Engineer: An isoleucine in a loop of our target, an archaeal signal peptidase I, meets both CDR2 and CDR3 of a nanobody binder. These are the sequences.

Target: MEVLKGNFNEGNEKHRGWIIGHFIDEKSPFHSKDFEIKWGRYKKGDSKISIGKNLKSETLTIMIHGRLKIIFPEYKKTFILDKEGDYLFFPKNISHSWVAEEDCMIIGIRWPSIPNDQKIV

Starting nanobody: QVQLQESGGGLVQAGGSLKLSCTASGLTLSDYGLGWFRQIARKKREFVASIGVSDIIKNYLDSVKGRFIISRDDAKNTLYLQMNSLKPEDTAVYYCAAIDRDSEIVRKGGFQYWGQGTQVTVSS

Co-folded model of the target and the binder:
Amino acid sequence: MEVLKGNFNEGNEKHRGWIIGHFIDEKSPFHSKDFEIKWGRYKKGDSKISIGKNLKSETLTIMIHGRLKIIFPEYKKTFILDKEGDYLFFPKNISHSWVAEEDCMIIGIRWPSIPNDQKIV
Amino acid sequence: QVQLQESGGGLVQAGGSLKLSCTASGLTLSDYGLGWFRQIARKKREFVASIGVSDIIKNYLDSVKGRFIISRDDAKNTLYLQMNSLKPEDTAVYYCAAIDRDSEIVRKGGFQYWGQGTQVTVSS
Repeated sequence: MEVLKGNFNEGNEKHRGWIIGHFIDEKSPFHSKDFEIKWGRYKKGDSKISIGKNLKSETLTIMIHGRLKIIFPEYKKTFILDKEGDYLFFPKNISHSWVAEEDCMIIGIRWPSIPNDQKIV
Repeated sequence: QVQLQESGGGLVQAGGSLKLSCTASGLTLSDYGLGWFRQIARKKREFVASIGVSDIIKNYLDSVKGRFIISRDDAKNTLYLQMNSLKPEDTAVYYCAAIDRDSEIVRKGGFQYWGQGTQVTVSS
């Protein structure tokens, strides 16, 4: 059994903040097809450049600190996550985007972890 | 050769309005996130507003929220900034900028192409 210790604030640029999922080397304990996890650190004013959707996977976003606006254009709804522990779940096939209104740290989780599941709308 | 060109700057009294335009050659702006920045004399260039590849995802400097409106017209390959209720502190050279959609995130340090700037002067 191998116990690993590290810090996800270091060296996670290769997968743009995604730290667990199918895209990780299969020999790594962080490889998984069951779910993927994002260590999402954003600066105030950062925003997702495009509207996207996940074709088959579901999404949970968990706020650690900061203020994140999540936008669902097809339903004309927006949600603010701004307290530690705030979360937003959304199902597959929903167009979404986001804007960081403060410096923030979030954990994003999608399941299952599927190659080519994301579509730009 | 990629070029971004601002226009519409000028002299205006406090409380007035201006509309800036930014046109592109060598770029199809619909493939880009876009932004406006300004540089007050002898200060660092500051972010003013941004817009994603669609016109839904917009962001503004706090001090201009409610007064400035960023918009894009991809059919005309043009970015706009409507500036209302102008104040003397809005006096600056205004720059448009573009960030490739492959960057995935619109952020201040990620802009790749820049215009040459247009002067906006707001008098008391």

Analyst: That is target Ile49, numbering sequentially along each chain rather than by an antibody scheme. All structures and outcomes here come from computation, not from measurement.

Engineer: What does p.Gly33Arg do in the binder's CDR1?

Analyst: Predicted affinity decreases sharply. Gly33 only grazes target Ile49, and the mutant has no reliable modelled pose. There may be too little room for a side chain.

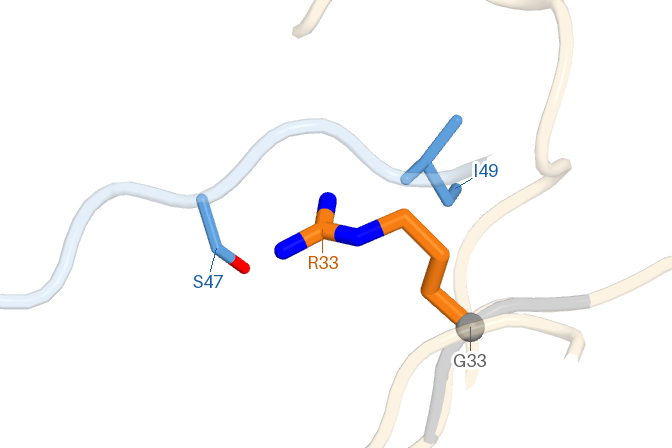
Mutation p.Gly33Arg laid onto the earlier pose, with the old residue gray, the new one orange, and target Ser47 and Ile49 blue. These views use one predicted model apiece and draw its polar contacts as dashes; a bond that most other predictions lack is treated as absent in the text.

Engineer: And p.Ser54Pro + p.Asn59Thr in CDR2?

Analyst: It ranks far worse than the start. Pro54 rests against target Ile51, which serine only brushes. Thr59 keeps target Val99 but loses asparagine's packing and hydrogen bond with Gly45. CDR3 gains polar contacts, while binder Val53 and Ile57 lose packing. This mutant alone cannot separate the two mutations.

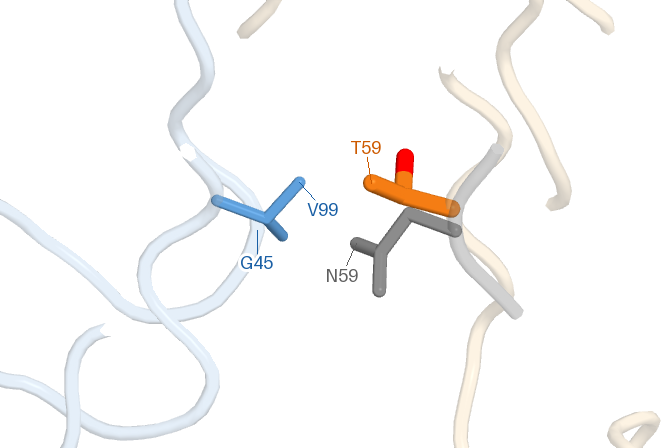
Mutation p.Asn59Thr beside target Gly45 and Val99.

Engineer: What about p.Gly33Ser?

Analyst: It is expected to hurt badly. Glycine's faint contact with target Ile49 gives way to an uncertain pose. Since even serine is poorly tolerated, the position may need glycine's size or backbone freedom.

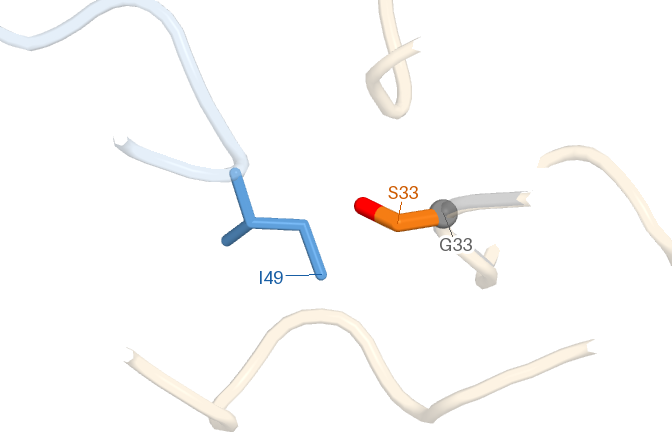
Mutation p.Gly33Ser laid onto the earlier pose, near target Ile49.

Engineer: How does p.Val53Pro fare in CDR2?

Analyst: It is predicted to weaken binding greatly. Val53 lies against target Ile49 and Ser50, and its backbone hydrogen-bonds to that of Ile49. The mutant cannot be placed confidently. Proline lacks an amide hydrogen and restricts the backbone, either of which could spoil that pairing.

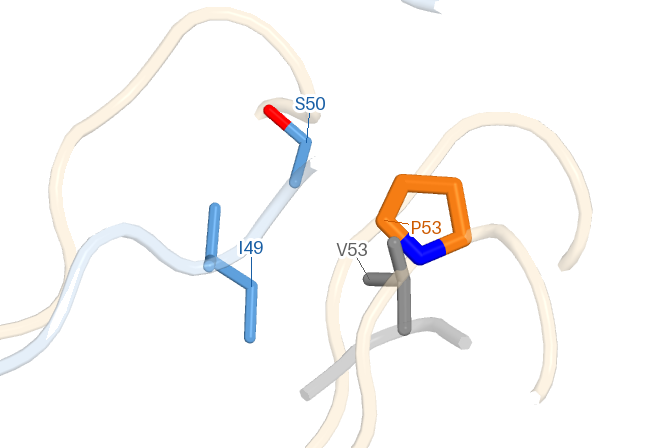
Mutation p.Val53Pro with target Ile49 and Ser50.

Engineer: Take p.Gly33Arg + p.Ile56Val + p.Asp102Glu + p.Val106Ser, spanning all three CDRs.

Analyst: That ranks far worse, with no dependable pose. Beforehand, binder Ile56 touches target Pro73, Asp102 hydrogen-bonds through its backbone to target Arg16, and Val106 leans on target Ile49. Arg33 is damaging by itself, so the others cannot be judged.

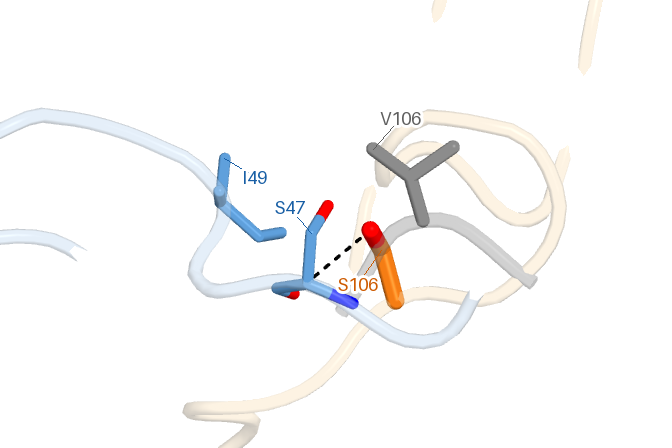
Mutation p.Val106Ser with target Ser47 and Ile49.

Engineer: And p.Asn59Thr alone?

Analyst: Predicted affinity increases, making this the best design so far. Thr59 stays against target Val99 but gives up Gly45, and binder Val53 and Ile57 lose packing with target Ser50. Those losses don't explain the gain, though branched threonine may suit the local backbone. The result points to Pro54 as the problem in the earlier pair.

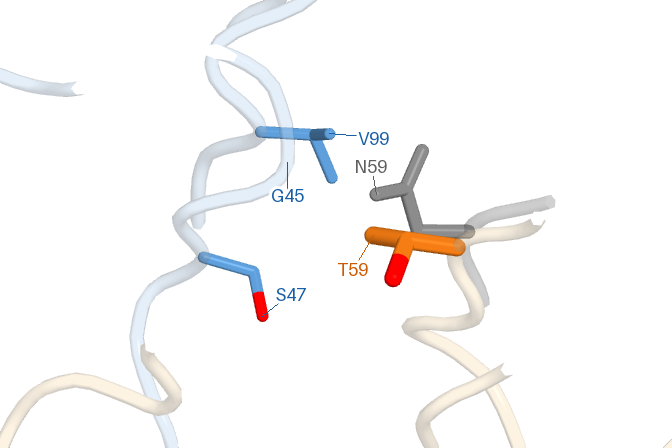
Mutation p.Asn59Thr with target Gly45, Ser47 and Val99.

Engineer: With Thr59 carried forward, what does p.Ile105Leu do in CDR3?

Analyst: It is predicted to diminish binding greatly. Ile105 nestles against target Tyr42, Asp46 and Trp98, while leucine keeps only the aromatic contacts. The side chains are isomers, so the branching pattern probably matters more than hydrophobicity alone.

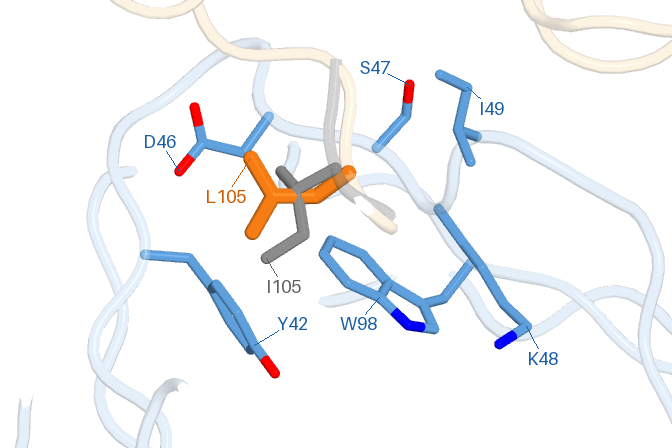
Mutation p.Ile105Leu among target Tyr42, Asp46 and Trp98.

Engineer: What of p.Leu29Phe + p.Ser30Arg + p.Asp55Thr + p.Arg101Pro?

Analyst: Predicted affinity decreases steeply, and no convincing pose emerges. Leu29 and Ser30 in CDR1 and Asp55 in CDR2 have no consistent target contact, whereas Arg101 in CDR3 presses on target Ile49. Proline might distort CDR3, but its effect isn't isolated.

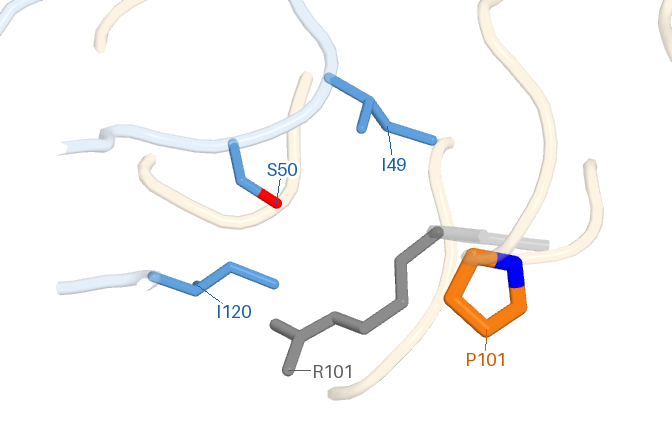
Mutation p.Arg101Pro laid onto the earlier pose, with target Ile49, Ser50 and Ile120.

Engineer: And p.Ser103Ala + p.Glu104Gly in CDR3?

Analyst: It ranks about the same and isn't kept. Either residue at 103 just skims target Arg16. Gly104 loses glutamate's packing and salt bridge with Arg16 but retains the backbone hydrogen bond to target Ile49, suggesting that this salt bridge adds little.

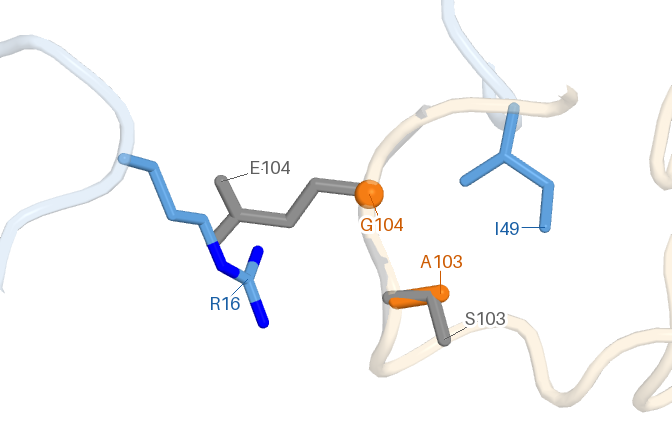
Mutations p.Ser103Ala + p.Glu104Gly near target Arg16 and Ile49.

Engineer: How about p.Gly33Asp + p.Thr59Pro?

Analyst: The pair is expected to hurt severely. Gly33 sits near target Ile49 and Thr59 against target Val99, but the mutant's placement is uncertain. That fits the other Gly33 replacements, although proline could also disturb the backbone at 59.

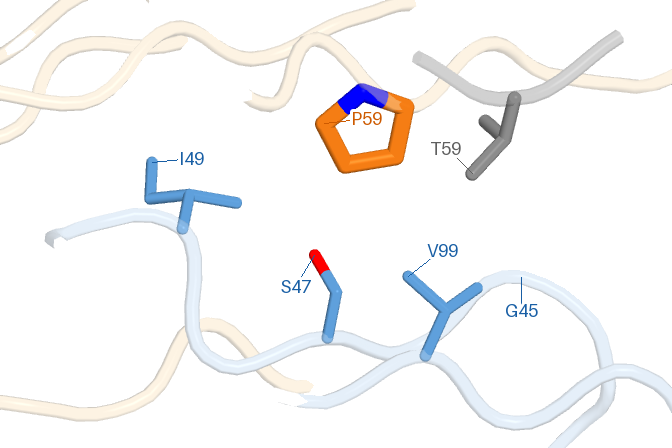
Mutation p.Thr59Pro with target Gly45, Ser47, Ile49 and Val99.

Engineer: Consider p.Gly52Ser + p.Glu104Gly + p.Arg107Tyr + p.Lys108Pro.

Analyst: It ranks far worse and lacks a trustworthy pose. Binder Gly52 and Lys108 only graze target Ile49 and Lys44, respectively, but Arg107 forms a salt bridge with target Asp46 that tyrosine cannot. Gly104 is tolerated alongside Ala103, so suspicion falls on the other three mutations.

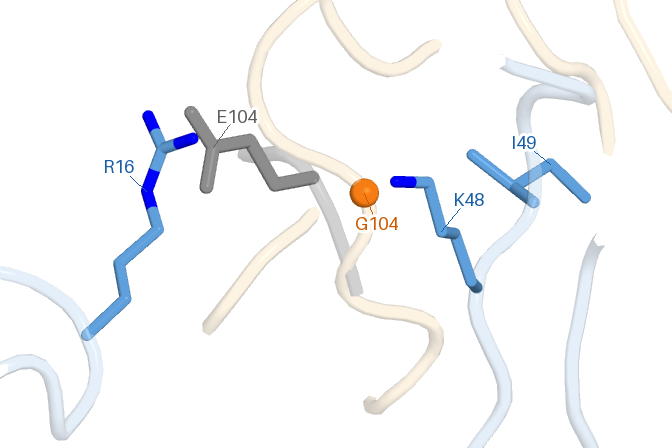
Mutation p.Glu104Gly with target Arg16, Lys48 and Ile49.

Engineer: What happens with p.Arg101Lys + p.Glu104Asp?

Analyst: It is predicted to strengthen binding and becomes the best design so far. Asp104 keeps glutamate's contacts and adds packing and a salt bridge with target Lys48. Lys101 eases off target Ile49, while binder Ile56 and Ile57 pick up target Ile51 and Ser50, respectively. The shorter acid may fit better between the positive charges, though neither mutation is tested alone.

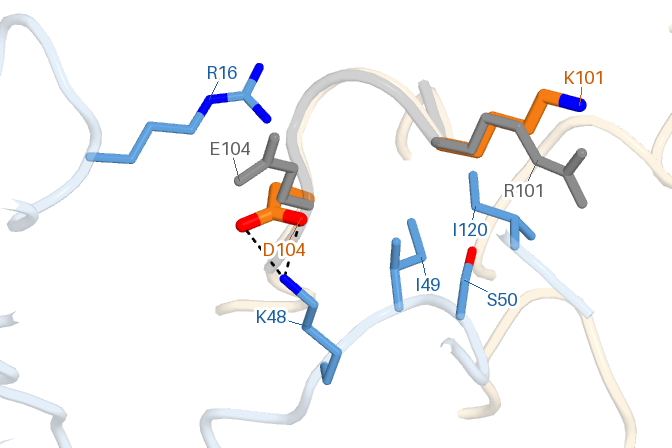
Mutations p.Arg101Lys + p.Glu104Asp with target Arg16, Lys48 and Ile49.

Engineer: Keeping both, what does p.Asp102Pro do?

Analyst: Predicted affinity decreases sharply. The backbone hydrogen bond to target Arg16 survives, and binder Asp104 merely loses packing with target Lys48. The contacts hardly explain so large a drop; proline may strain CDR3, or the lost negative charge may matter.

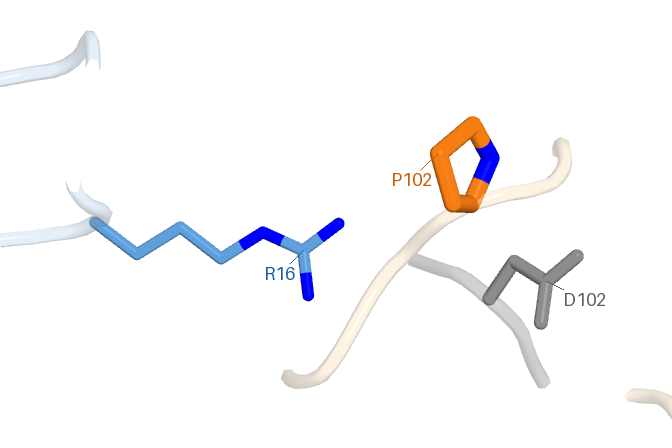
Mutation p.Asp102Pro beside target Arg16.

Engineer: And p.Lys101Pro + p.Asp104Glu?

Analyst: It is predicted to weaken binding greatly. Lys101 only brushes target Ile49 and Asp104 bridges target Arg16 and Lys48, but the mutant has no reliable pose. Earlier designs dock with Glu104, so Pro101 is the likelier cause.

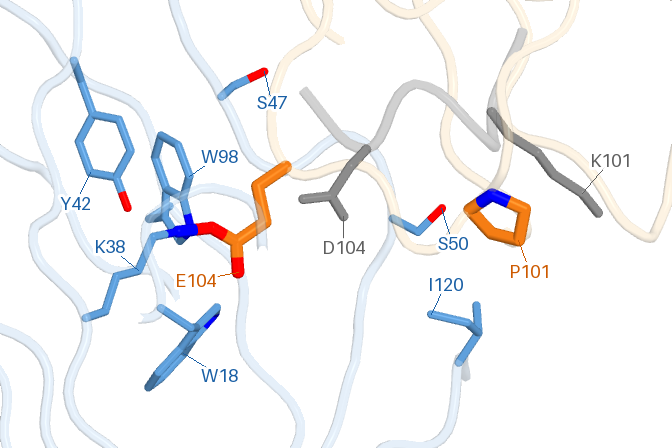
Mutations p.Lys101Pro + p.Asp104Glu with target residues including Lys38, Tyr42, Ser50 and Trp98.

Engineer: Back in CDR2, what about p.Val53Ile + p.Ile56Leu?

Analyst: Predicted affinity is essentially unchanged, so the pair is left behind. Ile53 keeps the backbone bond and packing with target Ile49 but loses Ser50. Leu56 touches target Ile51 and Pro73 as isoleucine does, and binder Ser54 settles against Ile51. This patch seems to accept similar aliphatic side chains.

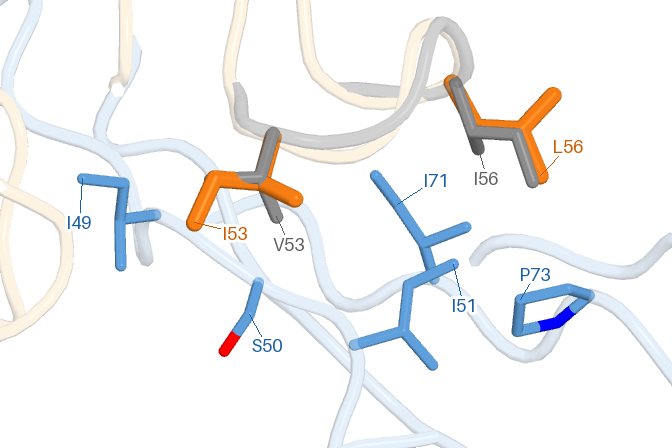
Mutations p.Val53Ile + p.Ile56Leu with target Ile49, Ser50, Ile51 and Pro73.

Engineer: How does p.Gly52Ala + p.Val53Ile + p.Gly109Glu + p.Gly110Asn fare?

Analyst: It is predicted to boost binding, and all four mutations join the best design so far. Ala52 turns glycine's glancing contact with target Ile49 into packing, while Ile53 holds Ile49 and loses Ser50. In CDR3, Glu109 newly grazes target Lys43, and position 110 still has no steady contact.

Binder Ser54 gains target Ile51, Thr59 gains target Gly45, Ile57 trades target Ser50 and Ile51 for Ile71, and Asp104 loses packing with target Lys48. Alanine's methyl may fill a small gap, but no single mutation can take the credit.

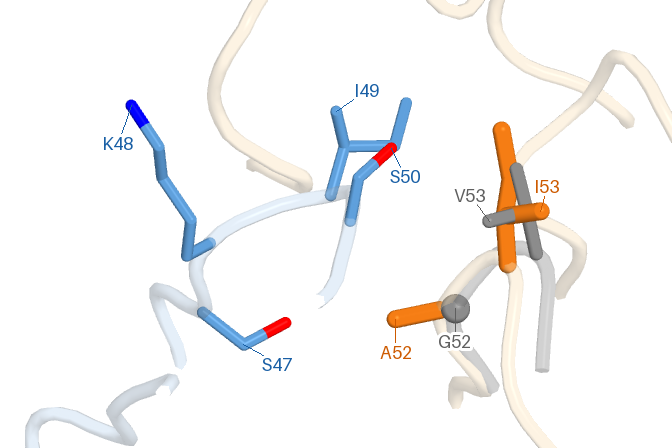
Mutations p.Gly52Ala + p.Val53Ile with target Ser47, Lys48, Ile49 and Ser50.

Engineer: From there, what does p.Ser54Met + p.Arg107Asn do?

Analyst: It is expected to hurt considerably. Met54 contacts target Ile51 as serine does. Asn107 replaces the salt bridge to target Asp46 with a hydrogen bond and loses packing with target Lys43. Arginine's charge pairing may outweigh its repulsion from that lysine, though methionine's bulk could also contribute.

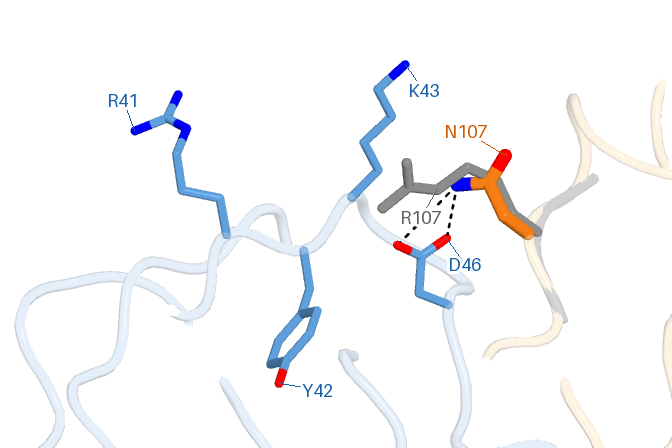
Mutation p.Arg107Asn with target Arg41, Tyr42, Lys43 and Asp46.

Engineer: And p.Ile53Glu + p.Val106Leu?

Analyst: That ranks far worse. Glu53 keeps its backbone bond but swaps packing against target Ile49 for packing and a hydrogen bond with Ser50. Leu106 retains valine's backbone bond to target Ser47 and contact with Ile49. Binder Ala52 and Thr59 lose packing, and Asp104 loses its bridge to target Lys48. A charge beside hydrophobic Ile49 may be unfavorable, or leucine may crowd the interface.

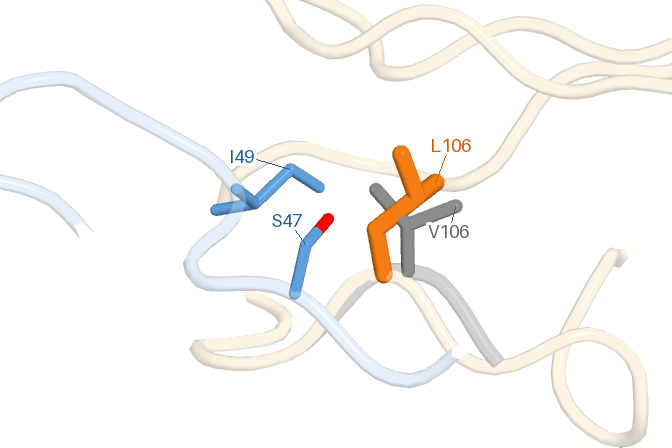
Mutation p.Val106Leu with target Ser47 and Ile49.

Engineer: Which design comes out best overall?

Analyst: The one carrying p.Gly52Ala + p.Val53Ile + p.Asn59Thr + p.Arg101Lys + p.Glu104Asp + p.Gly109Glu + p.Gly110Asn. It ranks far better than the start, with a confidently predicted interface.

Final nanobody: QVQLQESGGGLVQAGGSLKLSCTASGLTLSDYGLGWFRQIARKKREFVASIAISDIIKTYLDSVKGRFIISRDDAKNTLYLQMNSLKPEDTAVYYCAAIDKDSDIVRKENFQYWGQGTQVTVSS

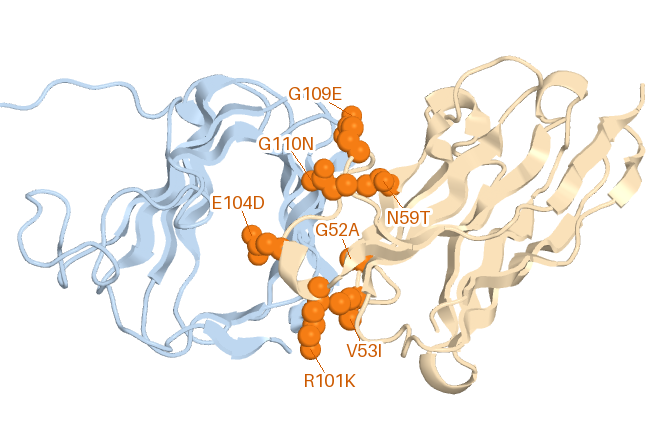
The final complex, with the target pale blue, the binder pale orange and side chains that differ from the start as orange spheres.

Engineer: So what does this target want from a binder?

Analyst: The predictions favor backbone hydrogen bonds from binder positions 53 and 104 to target Ile49, and from 106 to target Ser47, with aliphatic Ala52, Ile53 and Val106 gathered around Ile49. They favor isoleucine over leucine at 105, against target Tyr42 and Trp98, and threonine at 59, against target Val99. Hydrophobic side chains at 56 and 57 cover target Ile51, Ile71 and Pro73.

Among the charges, the best design pairs binder Asp104 with target Arg16 and Lys48, Arg107 with target Asp46, and framework Asp62 with target Lys44, though that last pairing is untested.

The predictions argue against replacing Gly33 and against proline at 53 or 102, and probably at 54 or 101. A charge at 53 and loss of Arg107 also look risky, but that evidence comes only from combined mutations.